Fitting an antibody to an S1 motif domain

A binder for this site has two kinds of chemistry to deal with. Phenylalanine rings lie on the surface among lysines, an arginine and acidic residues, so covering the greasy parts also means approaching charged groups that need water or a partner. The target is the S1 motif domain of 4-hydroxy-3-methylbut-2-enyl diphosphate reductase from Fusobacterium nucleatum subsp. nucleatum.

Target sequence: GTTVEKKIKTVADFGLFIELIKGIDGFIPTQFASKEFIKNIRDKFSEGDVVKAQVVEVNKETQKIKLSIK

Starting antibody Fv: VH: QVQLVQSGAEVKKPGASVKVSCKASGYLDKKVAMHWVRQAPGQGLEWMGWIDFIRGFENYAQKVQGRVTMTADTSTSTAYMDLRSLRSDDTAVYYCARIRPNTDDTVWGQGTTVTVSS VL: DIVMTQTPLSLSVTPGQPASISCKSSQSLVASNGESDLYWYLQKPGQPPQLLIYEVSKRASGVPDRFSGSGSGTDFTLKISRVEAEDVGIYYCMQNLYNRLTFGQGTKVEIK

Co-folded model of the target and the binder:
């Protein structure tokens, strides 16, 4: 449930990658990137944009962290 | 244009696992997810999930959650779908597909037949 | 997840006659820009699905103009103006609003 404020590293068709710390990326799937339906996530977000997101799932074995802007 | 080539047919017993591979040849845009879709004999298409080639994040259909693991090997441009605890109703043709949203940029693999029988 | 419901599930069509297939979604597919990511596929026997229509009404490259798609919101239609023998197969609608794909049940089209 932790909230972070970090820069977008990569914008992909399926979501946003966020650099949380060196070597550890978080991921925001398109469903969690906006309250409104967005046709193309690349139309709303750019690399380097700062976003405020909440941690929703952590898998320490795989180092996969899911976040939500909603 | 990318082409998707899948591994060969498999015959398995209930309770076993199967791992299907999908190799992309040509240019693979890592910003487009690789989907897995299956089709039981005489049945419709059923989405299973997707895997990404950037960091290996996955998204699974609820029906297969807990039994499936999807992975990607960026060095070989190969995606894998590992389905465990097989049941007879997992008998199906398994497809990988790269589908770019809002476009006709869509490529499907040839399909892999998995038969689960005792 | 978004449920896609096709009707009819089967069609038997005289060659040269039109065919129409309905697809309904359990919720609106309209994105913020007013468009919907709704697809139609044809699957011929023994083959993977092939794309016919994307974004409701746009024909994929190489698809004959006898295929047309229409609709909005939750109601979508595929029309074949004159069915030919090569059009036999199973037609699926699909949505891809959140990269969580869902398909209709399929509509089998046969020549009688």
């Amino acid at each position: 449930g932790t909230t972070v404020e970090k820069k977008i590293k990569t914008v992909a068709d399926f979501g946003l990658f966020i650099e949380l710390i060196k070597g550890i990326d978080g991921f925001i799937p398109t469903q969690f990137a906006s309250k409104e339906f967005i046709k193309n996530i690349r139309d709303k977000f750019s690399e380097g944009d700062v976003v405020k997101a909440q941690v929703v799932e952590v898998n320490k074995e795989t180092q996969k962290i899911k976040l939500s802007i909603k | 244009q990318v082409q998707l080539v899948q591994s060969g047919a498999e015959v398995k017993k209930p309770g076993a696992s199967v791992k299907v591979s999908c190799k992309a040849s040509g240019y693979l845009d890592k910003k487009v997810a690789m989907h897995w879709v299956r089709q039981a004999p005489g049945q419709g298409l059923e989405w299973m999930g997707w895997i990404d080639f950037i960091r290996g994040f996955e998204n699974y259909a609820q029906k297969v959650q807990g039994r499936v693991t999807m992975t990607a090997d960026t060095s070989t441009s190969t995606a894998y779908m590992d389905l465990r605890s097989l049941r007879s109703d997992d008998t199906a043709v398994y497809y990988c597909a790269r589908i770019r949203p809002n476009t006709d940029d869509t490529v499907w693999g040839q399909g892999t037949t998995v038969t689960v029988s005792s | 997840d978004i449920v896609m419901t096709q009707t009819p599930l089967s069609l038997s069509v005289t060659p040269g006659q039109p065919a129409s297939i309905s697809c309904k979604s359990s919720q609106s597919l309209v994105a913020s820009n007013g468009e919907s990511d709704l697809y139609w596929y044809l699957q011929k026997p023994g083959q993977p699905p092939q794309l016919l229509i994307y974004e409701v009404s746009k024909r994929a490259s190489g698809v004959p103009d006898r295929f047309s798609g229409s609709g909005s919101g939750t109601d979508f239609t595929l029309k074949i103006s004159r069915v030919e023998a090569e059009d036999v197969g199973i037609y699926y609608c699909m949505q891809n609003l959140y990269n969580r794909l869902t398909f209709g049940q399929g509509t089998k089209v046969e020549i009688k």

All structures and outcomes here are computed predictions, and none has been measured in a lab. Numbering runs sequentially along each chain. Antibody residues are marked heavy or light, and the rest belong to the target. Each candidate is built from the reference, the best design so far, and compared with it.

How does light Y98N stack up against the starting reference? Result: roughly level in predicted binding. The tyrosine in CDR-L3 lies against the target's T30, Q31 and F37. The smaller asparagine keeps Q31 and F37 but loses T30, which suggests that neither the ring nor that contact is essential. The tyrosine stays.

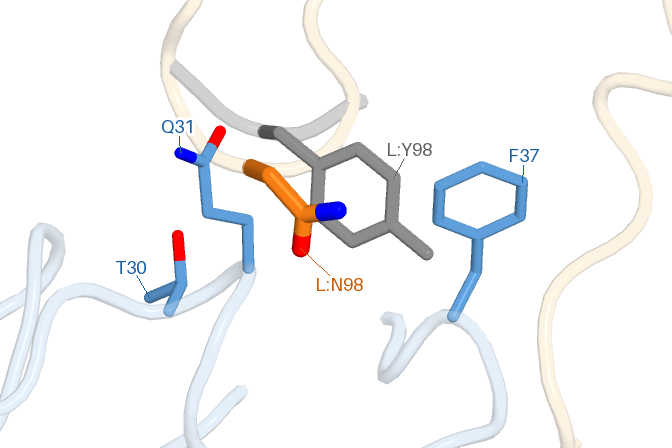
Light Y98N beside target T30, Q31 and F37, with the old side chain in gray, the new one in orange and target residues in blue. Here and below, any dashes link polar atoms that lie close in one sampled model; the text goes by what most predictions agree on, which may be fewer bonds.

Is binding with heavy F57Q stronger or weaker? Result: neither, as the two are predicted to be about equal. This CDR-H2 phenylalanine meets the target's F17, F27 and K64. Glutamine still reaches both rings but no longer K64, while light E55 gains contact with target K39. A polar side chain seems tolerable here, but the reference is unchanged.

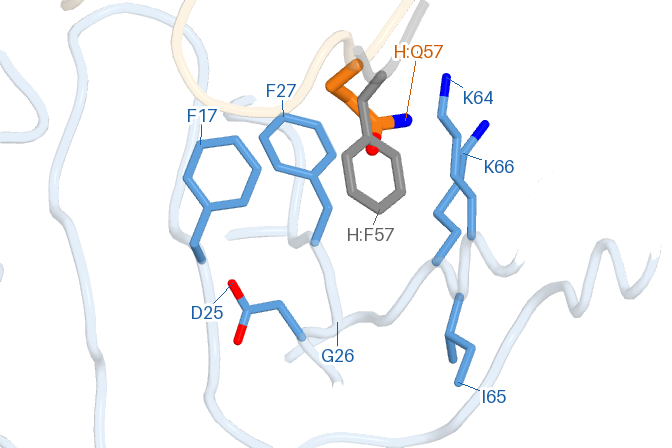
Heavy F57Q with nearby target residues, including F17, F27 and K64.

What is the likely effect of light N99G? Result: likely no real change in modelled binding. The asparagine hydrogen bonds to the backbone of target D13 and touches F14. Glycine has no lasting contact with the target, though heavy R100 now rests against D13, which may offset the loss. The swap is not kept.

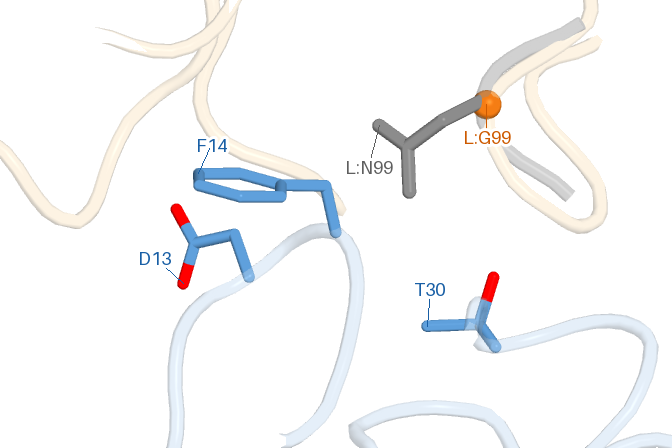
Light N99G near target D13, F14 and T30.

Does heavy D52L + N102D hurt binding? Result: yes, it is predicted to hurt. In the reference, heavy D52 touches target F14, while heavy N102 in CDR-H3 lies against K39 and hydrogen bonds to its backbone. The candidate cannot be placed reliably on the target, so there are no new contacts to interpret. Neither swap can be blamed alone, and both are dropped.

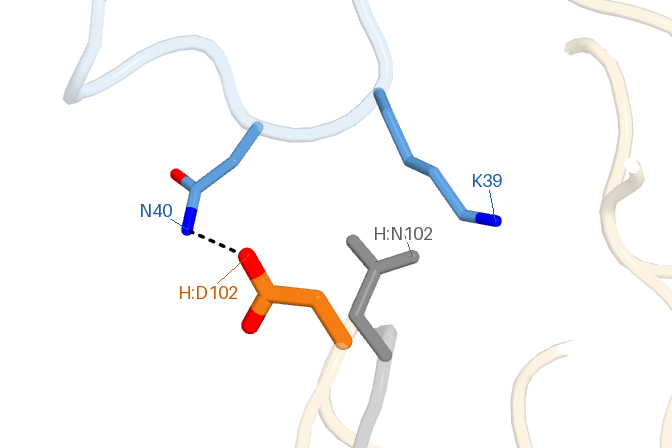
Heavy N102D, one of the paired swaps, with target K39 and N40.

Would heavy D52E make the binder better? Result: probably, yes, with a gain in predicted binding. Glutamate keeps the charge and the contact with target F14 while adding a methylene. Around it, heavy I54 now reaches F14 and heavy F57 reaches K66, although light N99 loses F14. The extra length may let CDR-H2 settle more snugly over the aromatic patch. This candidate becomes the reference.

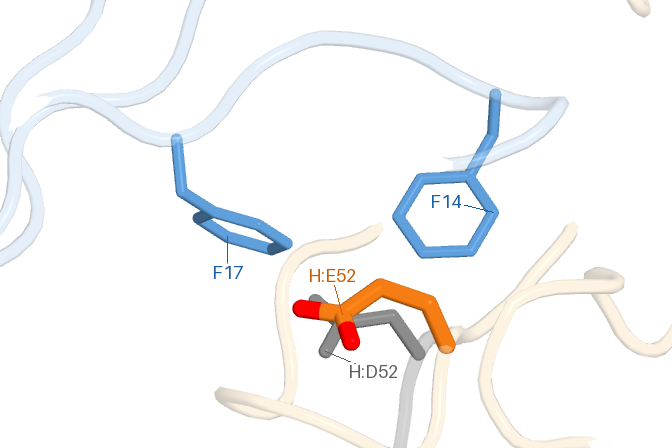
Heavy D52E beside target F14 and F17.

How does light E35D compare with the new reference? Result: about level in the prediction. In CDR-L1, either acid touches target K39 and forms a salt bridge with it, so the shorter one apparently reaches far enough. Light S32 loses its contact with target E36. The glutamate stays.

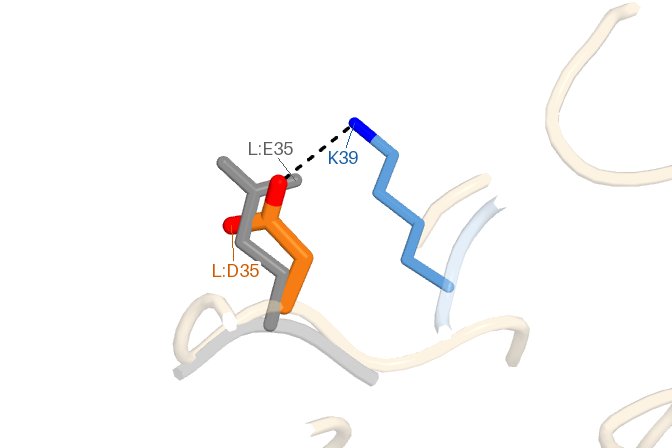
Light E35D next to target K39.

Stronger or weaker: which describes heavy R100Y? Result: neither, with computed binding about equal. The CDR-H3 arginine forms a salt bridge with target D13 but also sits near the positive R42. Tyrosine gives up both the attraction and the repulsion and hydrogen bonds to R42, while heavy I54 loses touch with F14. These changes may roughly cancel, and the arginine is retained.

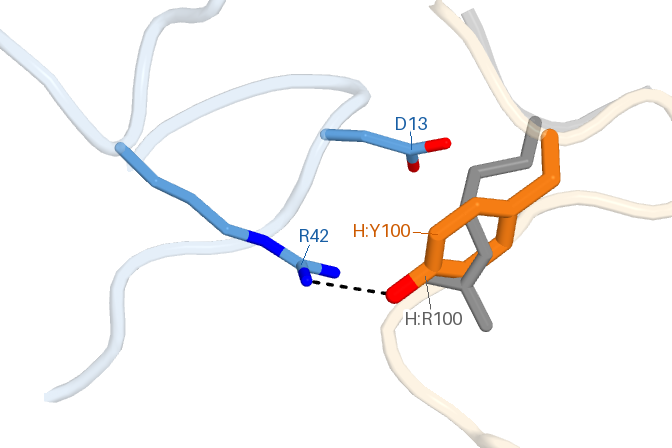
Heavy R100Y with target D13 and R42.

What is heavy I54V likely to do? Result: it likely weakens binding, according to the model. Isoleucine spans the target's F14 and F17, whereas valine, a carbon smaller, reaches only F17. Thinner hydrophobic cover for these rings is a plausible cause. The reference keeps isoleucine.

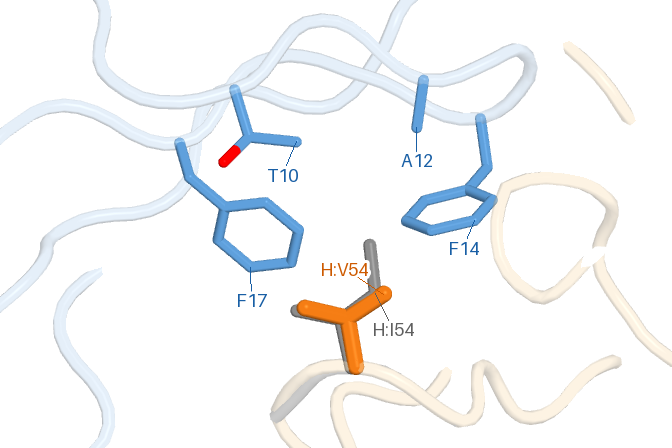
Heavy I54V among target T10, A12, F14 and F17.

Does heavy V32I + R55G hurt binding? Result: no, it is predicted to help. Heavy position 32, in CDR-H1, only grazes target D13 and F14 with either side chain. Heavy R55 lies against F17 and forms a salt bridge with D25, while glycine merely brushes F17 and K64. Light Y98 also loses a backbone hydrogen bond to T30.

These lost contacts do not explain a gain. Glycine might ease the turn of CDR-H2, or isoleucine might improve packing within the antibody, but their effects cannot be separated. Both swaps join heavy D52E in the reference.

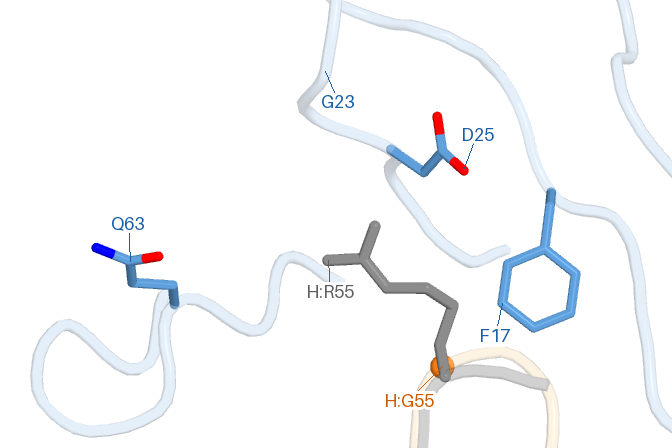
Heavy R55G, one of the paired swaps, with target F17, G23, D25 and Q63.

Would light E35D improve this updated reference? Result: probably not, as predicted binding looks unchanged. Here the glutamate touches target K39 without a salt bridge, and aspartate makes both the contact and the bridge. Exposed charge pairs compete with water, which may be why adding one counts for little. The swap is left out.

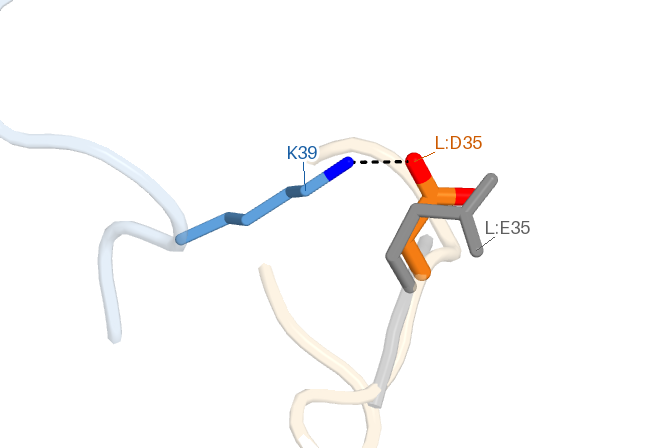
Light E35D and target K39.

Where does heavy I54V stand against the reference now? Result: behind it in predicted binding. This time valine touches both target F14 and F17, just as isoleucine does, so a missing F14 contact cannot be the whole explanation. In both backgrounds, the larger side chain may simply fill the space over the rings better. Isoleucine stays.

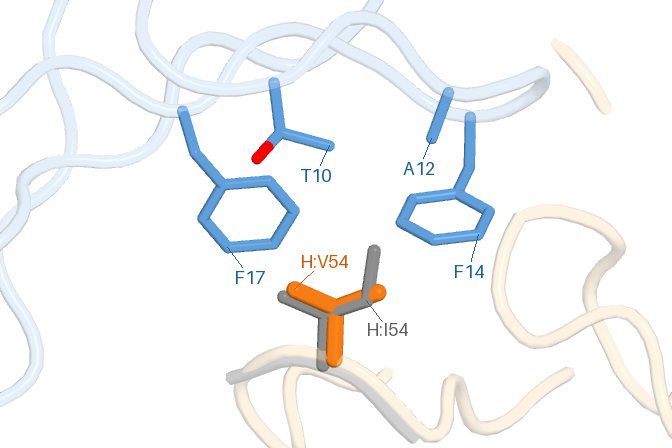
Heavy I54V with target F14 and F17, alongside T10 and A12.

Is binding with light L97I stronger or weaker? Result: much stronger, by the prediction. Leucine and isoleucine are isomers, and both rest against target F37 from CDR-L3, so the contacts alone do not account for the large gain. Isoleucine branches closer to the backbone, which could steady the loop or fit the ring more closely. The swap is carried into the reference.

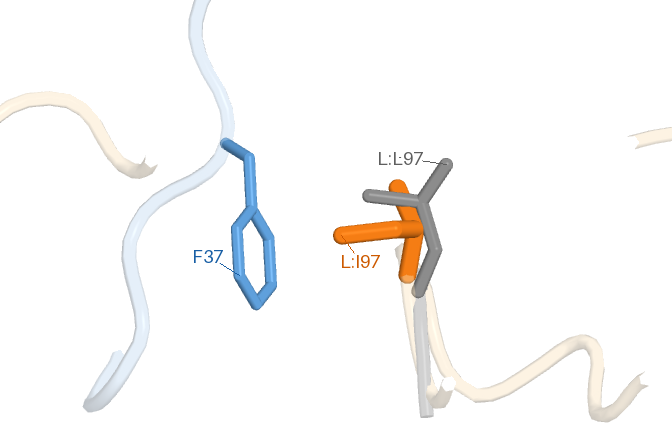
Light L97I beside target F37.

What is the likely effect of light D37W? Result: a large loss in modelled binding. The small CDR-L1 aspartate only skims the target's F37 and K39, and tryptophan lies against both. However, heavy N102 loses its hydrogen bond and other contact with K39, light S32 loses E36, and heavy K31 ends up near the like-charged R42. The bulky ring probably disturbs how the target loop sits, and it also removes a negative charge near a lysine. The aspartate is kept.

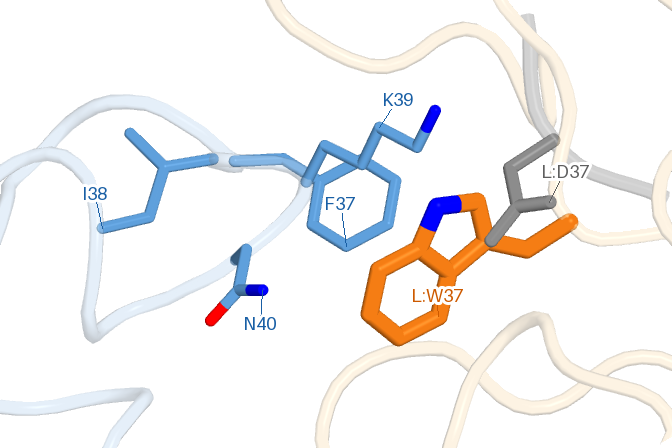
Light D37W with target F37, I38, K39 and N40.

Does heavy E58D hurt binding? Result: no, predicted binding is essentially unchanged. Glutamate forms a salt bridge with target K64, while the shorter aspartate makes no consistent contact. That bridge appears to contribute little. The reference stays as it is.

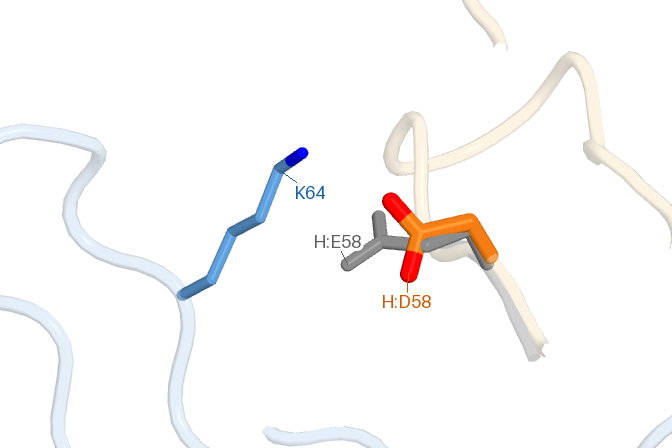
Heavy E58D near target K64.

Would heavy R100Y make the current reference better? Result: probably not, since it is predicted to bind worse. Arginine lies against target D13 and pairs with its charge, despite the nearby R42. Tyrosine now finds no stable partner and lacks the R42 hydrogen bond it makes in the earlier background. Heavy I32 gains contact with D13, but heavy N102 loses its hydrogen bond to K39 and heavy K31 comes near R42. The lost salt bridge seems to go uncompensated here, and arginine stays.

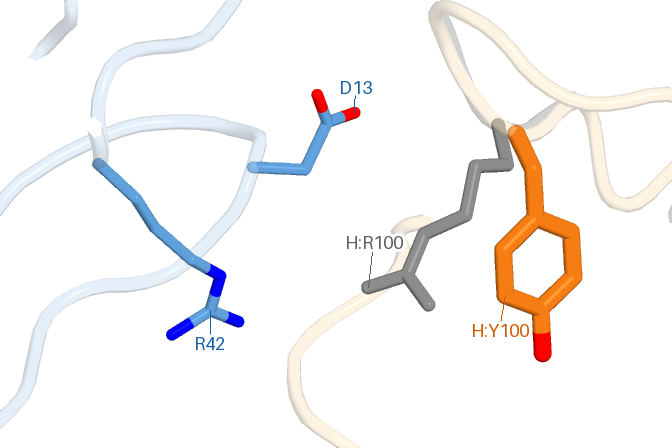
Heavy R100Y alongside target D13 and R42.

The best design overall carries heavy V32I + D52E + R55G and light L97I. It is predicted to bind far better than the start, and its interface is modelled with confidence.

Final sequence: VH: QVQLVQSGAEVKKPGASVKVSCKASGYLDKKIAMHWVRQAPGQGLEWMGWIEFIGGFENYAQKVQGRVTMTADTSTSTAYMDLRSLRSDDTAVYYCARIRPNTDDTVWGQGTTVTVSS VL: DIVMTQTPLSLSVTPGQPASISCKSSQSLVASNGESDLYWYLQKPGQPPQLLIYEVSKRASGVPDRFSGSGSGTDFTLKISRVEAEDVGIYYCMQNIYNRLTFGQGTKVEIK

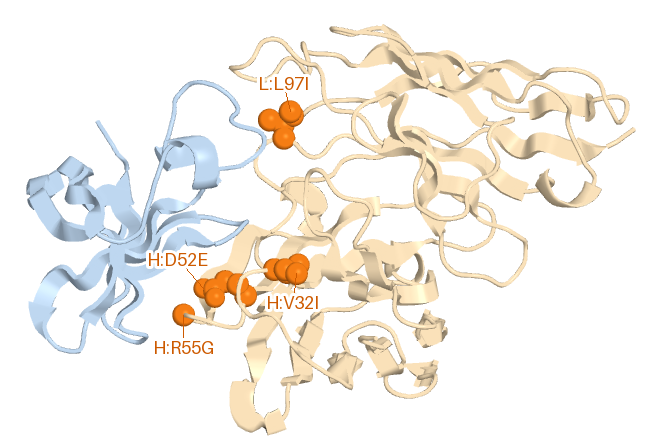
The whole final complex, with the target in pale blue, the antibody in pale orange and side chains that differ from the start as orange spheres.

The predictions favor closely fitted cover for the target's phenylalanines. Heavy A33, W50, E52, I54 and F57 cover the F14, F17 and F27 patch, with glutamate preferred to aspartate at heavy 52 and isoleucine to valine at heavy 54, while heavy 57 also accepts glutamine. At target F37, isoleucine is strongly preferred to leucine at light 97. Heavy I32 and G55 are favored as a pair.

Around those rings, the favored design gives polar groups a partner. Target K39 meets the acidic light E35 and E55, and its backbone bonds to heavy N102. Target D13 pairs with heavy R100, where arginine is a safer choice than tyrosine. Either acid serves at light 35 and heavy 58, and light 98 and 99 each tolerate the smaller residue tried.

The predictions argue against trimming heavy 54 to valine, combining heavy D52L + N102D and, above all, replacing the small acid at light 37 with a bulky tryptophan. On this surface, they favor a snug fit over the rings that leaves the polar contacts around target D13 and K39 intact.